The binder, a nanobody, covers a mixed surface of a cytoplasmic protein from Enterobacterales: a helix carrying acidic and nonpolar side chains, neighbouring strands with hydrophobic patches, and the loops beside them. All structures and binding outcomes here come from computation, and none has been measured.

Target: MTTHNTVPEYYNLESVYDERINPLMQQIIAICREHYMPMVASFAYENCEEKGHCYCTTALTFEGRHIKEFAEATSVIRGDPLFSAFTVMAGVKGQ

Starting binder: DVQLQASGGGSVQAGGSLRLSCVASQNITLDNDVGWYRQVPGSQRERVALILGGRTYYAGSVEGRFTISRDNAKNSIYLQMNNLKPEDSAVYYCRAFHLAFYWGQGTQVTVSS

The predicted pose of the binder on its target:
């Protein structure tokens, strides 16, 4: 059904992520690391016919603060046959 | 937090080769999402080569001539550029992911006819 207000299926918002979201994410990550706050964030910054969806996924976990739902969500995202930039920061003891 | 240092640019005649290097400032394992980009003055930055999820992707204009690679033991990303053309002249930038995306400083590549 071709109707109103549809956005294009294919897109490349890599520059928007890099210019506007990435600096905010650096600040969010710094705060979460400082306070040992678990988090997961994932952004679908591109969808193209050749590669499909491109995600960037940041996950923070800490010893004693493991959130199984975050781990499960991360596993689902990584299970997609297309590709995420992905880093998990393991727990920190004492510092 | 992570700093990337790109190097290896220079002047070369058409048909020549150059190898660009990009070194991370921290001893970290860079994720599978790394890339090289280039820009000429007055144009938008062009994505040239990616490693994404263990696969490589290239802009059509460089496919078959450029090879992206990385060495995690050295925290380094490389771009081997063969059969260079004047159209490849640009400032080249590396980009890498570790919790967030980081950009290297540019390195100039100039290819003479």
């Amino acid at each position: 059904m071709t109707t109103h207000n549809t956005v294009p299926e294919y897109y490349n918002l890599e520059s928007v992520y890099d210019e506007r979201i990435n600096p905010l994410m650096q600040q969010i990550i710094a705060i979460c690391r400082e306070h040992y706050m678990p988090m997961v964030a994932s952004f679908a910054y591109e969808n193209c016919e050749e590669k499909g969806h491109c995600y960037c996924t940041t996950a923070l976990t800490f010893e004693g603060r493991h959130i199984k739902e975050f781990a499960e969500a991360t596993s689902v995202i990584r299970g997609d046959p297309l590709f995420s930039a992905f880093t998990v920061m393991a727990g920190v003891k004492g510092q | 937090d992570v700093q990337l240092q790109a190097s290896g640019g220079g002047s070369v005649q058409a048909g020549g080769s150059l190898r660009l290097s990009c070194v991370a400032s921290q001893n970290i394992t860079l994720d599978n999402d790394v890339g090289w980009y280039r820009q000429v003055p007055g144009s938008q930055r062009e994505r040239v080569a990616l490693i994404l999820g263990g696969r490589t992707y290239y802009a059509g204009s460089v496919e078959g001539r450029f090879t992206i690679s990385r060495d995690n033991a050295k925290n380094s990303i490389y771009l081997q550029m063969n059969n260079l053309k004047p159209e490849d002249s640009a400032v080249y930038y590396c980009r890498a992911f570790h919790l967030a995306f980081y950009w290297g400083q540019g390195t100039q590549v100039t290819v003479s006819s």

Numbering runs sequentially along each chain, without an antibody scheme, and swapped positions are always the binder's. The starting design is the current lead until a trial displaces it.

Trial 1 swaps G to L at position 53 and Y to M at position 57, both in CDR2. By the model, the variant is far less likely to bind, and it has no reliable pose. Binder G53 has no steady contact, while Y57 rests against target E50 and K51. Losing that flat ring may hurt, as may crowding the loop where glycine sat.

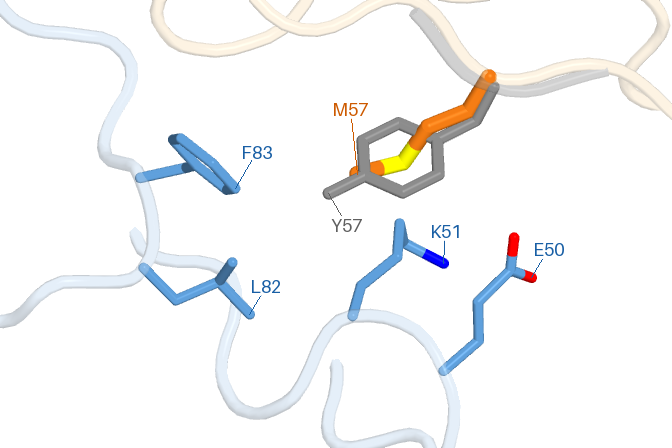
Y to M at position 57, overlaid on the earlier pose near target E50 and K51, with the old side chain gray, the new one orange and target residues blue. Each close-up shows one of several predicted models, with close polar atoms joined by dashes; a bond that most other predictions lack is treated as absent in the text.

Trial 2 makes two CDR3 swaps, R to I at position 95 and A to L at position 100. Binding becomes much less likely, by the model, which cannot place the binder confidently. Isoleucine cannot replace the salt bridges from binder R95 to target E14 and D18. Binder A100 only grazes target N22, Q26 and I29, and leucine may not fit there.

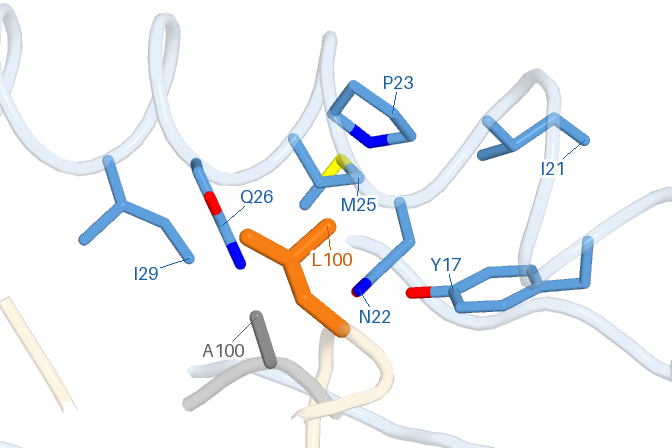
A to L at position 100, overlaid on the earlier pose near target N22, Q26 and I29.

Trial 3 pairs Y to N at position 57 with H to P at position 98. The model finds this far less likely to bind and settles on no pose. Asparagine gives up the ring against target E50 and K51. Binder H98 hardly reaches target T87, but proline could distort the adjoining CDR3 backbone.

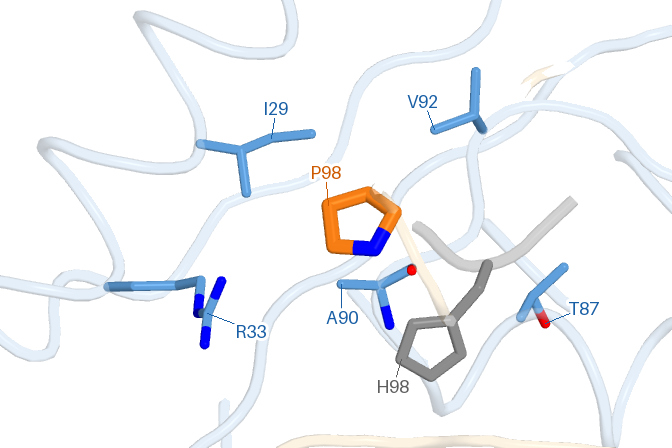
H to P at position 98, with target I29, R33 and T87.

Trial 4, R to I at position 55 and L to N at position 99, is much less likely to bind, by the model, and its placement is uncertain. Binder R55 has no lasting contact. Binder L99 nestles among target I29, T58, L60 and T87, with backbone hydrogen bonds to both threonines, so a polar asparagine in this largely nonpolar spot is the likelier cause.

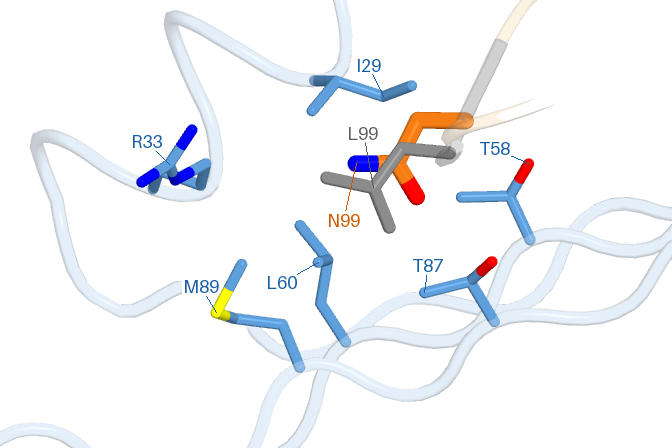
L to N at position 99, overlaid on the earlier pose among target I29, T58, L60 and T87.

Trial 5 combines D to E at position 33, L to F at position 52 and Y to F at position 57. The result is more likely to bind, by the model, and becomes the current lead. In CDR1, binder E33 trades contact with target A85 for a hydrogen bond to Y45, though it lies near the like-charged E14. Binder F52 leaves target K51, keeps C54 and reaches F83, S84 and A85. Binder F57 still lies on target E50 and K51, so that packing needs no hydroxyl. No single swap can be credited.

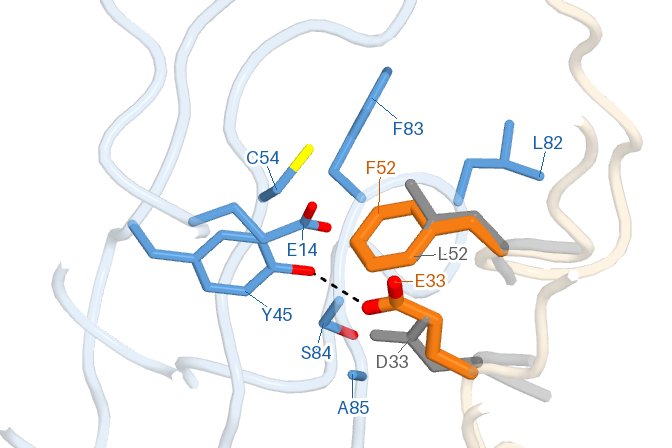
L to F at position 52 and D to E at position 33, with target Y45, C54, F83 and A85.

Trial 6 swaps T to D at position 29 and Y to L at position 102. The model rates binding more likely, and both swaps carry forward. Position 29 has no steady contact before or after, and position 102 loses its contact with target Q26. Elsewhere, binder L99 gains target R33 and binder W103 gains target D18, while binder R55 leaves target L82. The binder may settle differently, but the contacts do not clearly explain the gain.

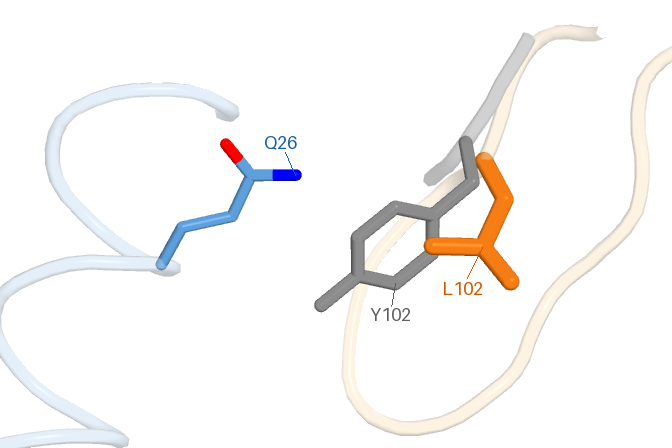
Y to L at position 102, beside target Q26.

Trial 7 reverses two earlier swaps, with E to D at position 33 and F to L at position 52. This design is more likely to bind, by the model, and takes over as the current lead. Binder D33 keeps the hydrogen bond to target Y45, stays near E14 and regains A85. Position 52, by now touching only target S84, returns to K51, while binder N32 picks up S84. The larger side chains therefore appear unnecessary in this background.

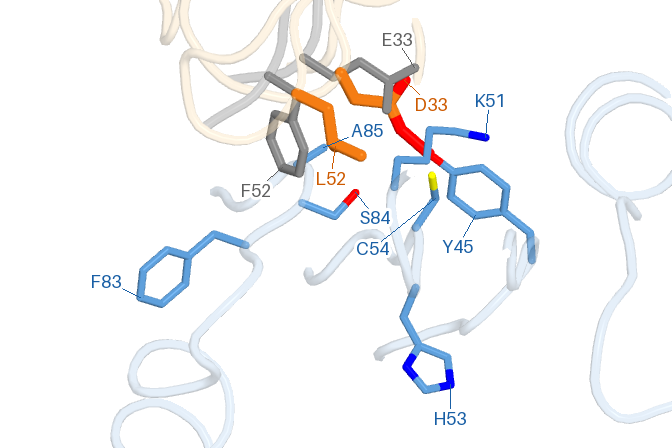
F to L at position 52 and E to D at position 33, with target Y45, K51, S84 and A85.

Trial 8 brings R to I at position 95, L to V at position 99 and F to Y at position 101. By the model it is far less likely to bind, with no dependable pose. Besides removing the salt bridges, it shortens the side chain that reaches target I29 and M89. It also adds a hydroxyl to the ring lying against target Y17, Y45, C56 and A85. Any of these could be responsible.

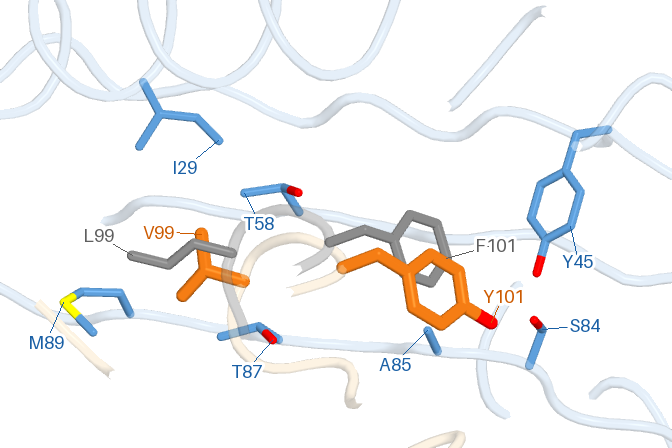
F to Y at position 101 and L to V at position 99, overlaid on the earlier pose near target I29, Y45 and M89.

Trial 9 swaps N to I at position 32, L to I at position 50 and R to T at position 55. The modelled likelihood of binding falls sharply, and no clear pose emerges. Binder N32 contacts target F83 and S84, binder L50 contacts target K51, and binder R55 only brushes target E50 and L82. All the replacements branch close to the backbone, which may strain the local shape.

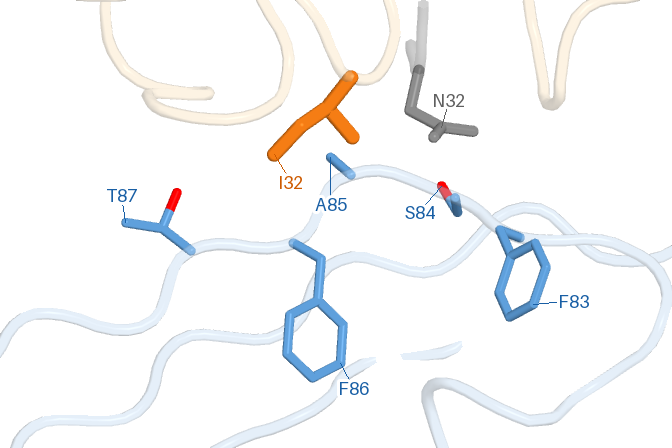
N to I at position 32, overlaid on the earlier pose near target F83 and S84.

Trial 10 joins D to G at position 33 with F to L at position 101. The model makes binding much less likely and leaves the pose unresolved. Glycine has no side chain to hydrogen-bond with target Y45, and leucine probably fills the space by target Y17 and C56 less well than a ring.

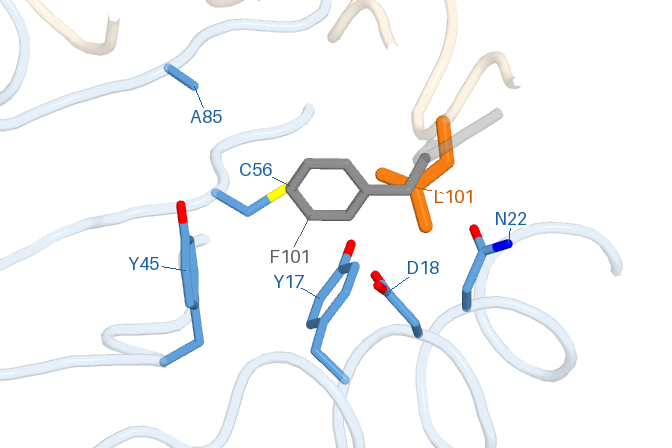
F to L at position 101, with target Y17, Y45, C56 and A85.

Trial 11 makes D to Y at position 33, R to G at position 95 and F to S at position 97. Far less likely to bind, by the model, this variant has no trustworthy pose. It removes the aspartate that bonds to target Y45, the charge facing E14 and D18, and the ring covering C56, T57, A85 and F86. These losses cannot be separated.

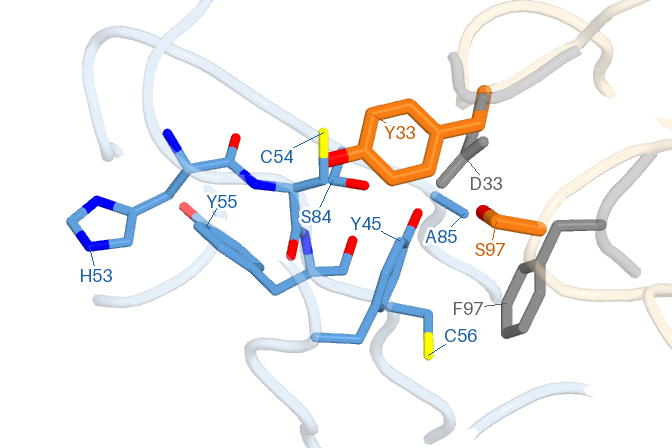
F to S at position 97 and D to Y at position 33, overlaid on the earlier pose near target Y45, C56 and A85.

Trial 12 tests F to I at position 97, L to I at position 99 and F to W at position 101. The model judges it much less likely to bind and offers no firm placement. All remain hydrophobic, yet the shapes meeting the target's strands change, which suggests that nonpolar character alone is not enough.

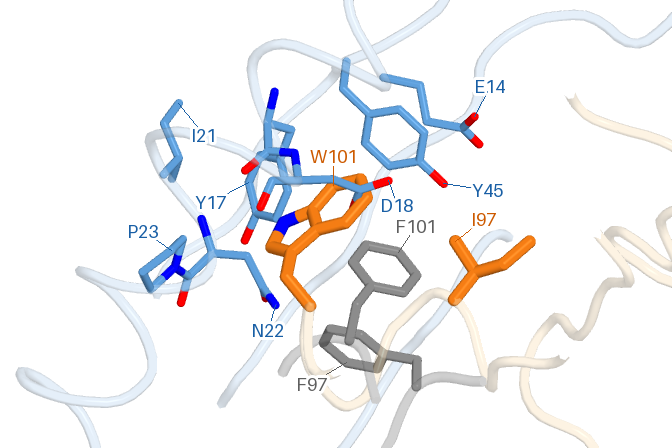
F to W at position 101 and F to I at position 97, overlaid on the earlier pose near target Y17, N22 and Y45.

Trial 13 swaps R to N at position 55, F to D at position 57 and F to W at position 101. Binding is far less likely, by the model, and the pose is in doubt. Aspartate replaces a ring with negative charge beside target E50, despite the nearby positive K51. Tryptophan may be too large for the space by target Y17 and C56.

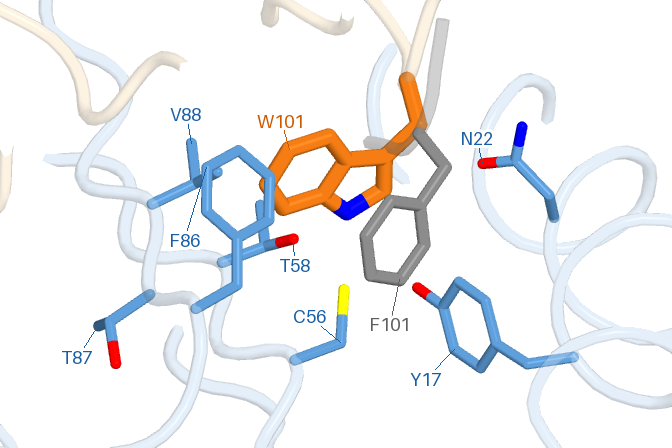
F to W at position 101, with target Y17, N22 and C56.

Trial 14, F to L at position 57 and F to V at position 97, leaves the binder much less likely to bind, by the model, and without a convincing pose. One ring lay on target E50 and K51, the other on target C56, T57, A85 and F86. Smaller aliphatic groups probably cover these patches poorly.

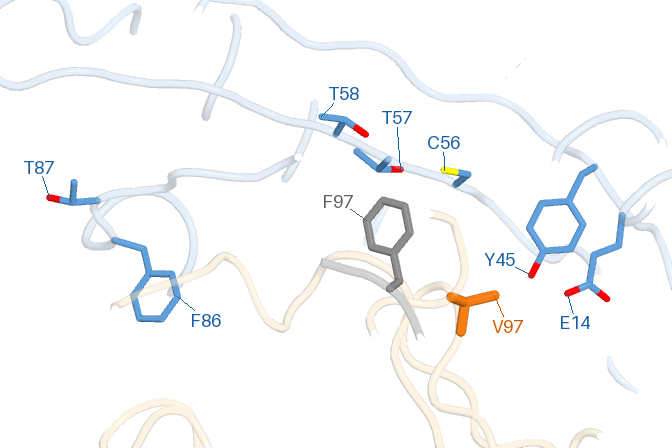
F to V at position 97, with target C56, T57 and F86.

Trial 15 swaps L to V at position 52 and R to K at position 95. The model rates the pair far less likely to bind. Binder K95 keeps the salt bridges to target E14 and D18 but loses arginine's packing against E14. Binder V52 touches target F83 instead of K51. Binder N32 also leaves target S84, while binder D33 no longer lies near target E14. Keeping the charge does not rescue this pair, perhaps because packing matters too.

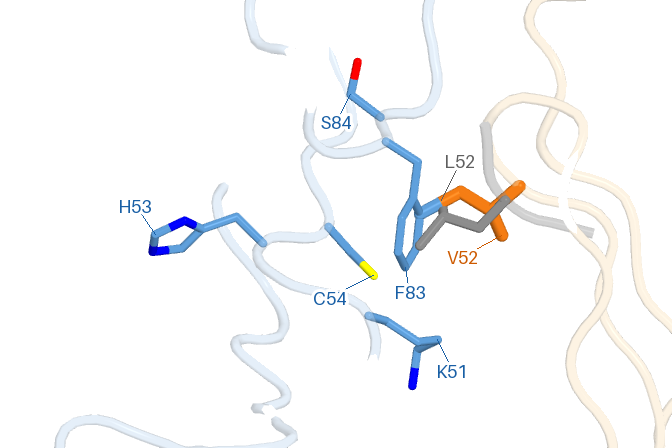
L to V at position 52, with target K51, F83 and S84.

Trial 16 combines G to R at position 53, F to Y at position 57 and H to Y at position 98. It is less likely to bind, by the model. Binder R53 hydrogen-bonds to the backbone of target R78, where glycine only skimmed F83. Binder Y98 rests on target M89, which histidine scarcely reached. Binder Y57 keeps target K51 but loses E50. The new contacts bring no net gain, and the cause is unclear.

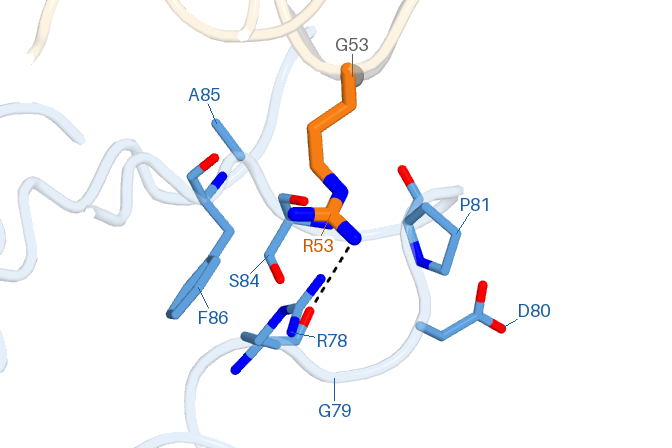
G to R at position 53, with target R78, G79 and D80.

The best design is the lead from trial 7, which is far more likely to bind than the start, by the model, and has a confidently predicted interface. It differs by T to D at position 29, Y to F at position 57 and Y to L at position 102.

Final binder: DVQLQASGGGSVQAGGSLRLSCVASQNIDLDNDVGWYRQVPGSQRERVALILGGRTFYAGSVEGRFTISRDNAKNSIYLQMNNLKPEDSAVYYCRAFHLAFLWGQGTQVTVSS

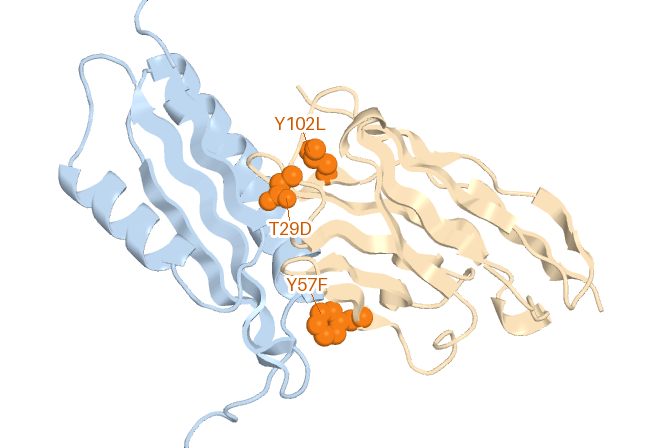
The final complex, with the target pale blue, the binder pale orange and side chains that differ from the start as orange spheres.

For this target, the predictions favor a CDR3 with phenylalanine at 97 and 101 and leucine at 99, covering the strands and adjacent helix. Backbone hydrogen bonds run from binder L99 to target T58 and T87, and from binder F101 to target N22. Arginine at 95 suits the acidic target E14 and D18, supported at E14 by the binder's framework Y37 and R47, which are untested. The predictions also favor an aromatic ring at 57 over target E50 and K51, leucine at 52 beside K51, and aspartate at 33 toward Y45, with glutamate also tolerated. They weigh against reshaping the CDR3 hydrophobic side chains, replacing R95, losing the ring at 57 or enlarging G53. Because every trial changes several positions, each preference remains an inference.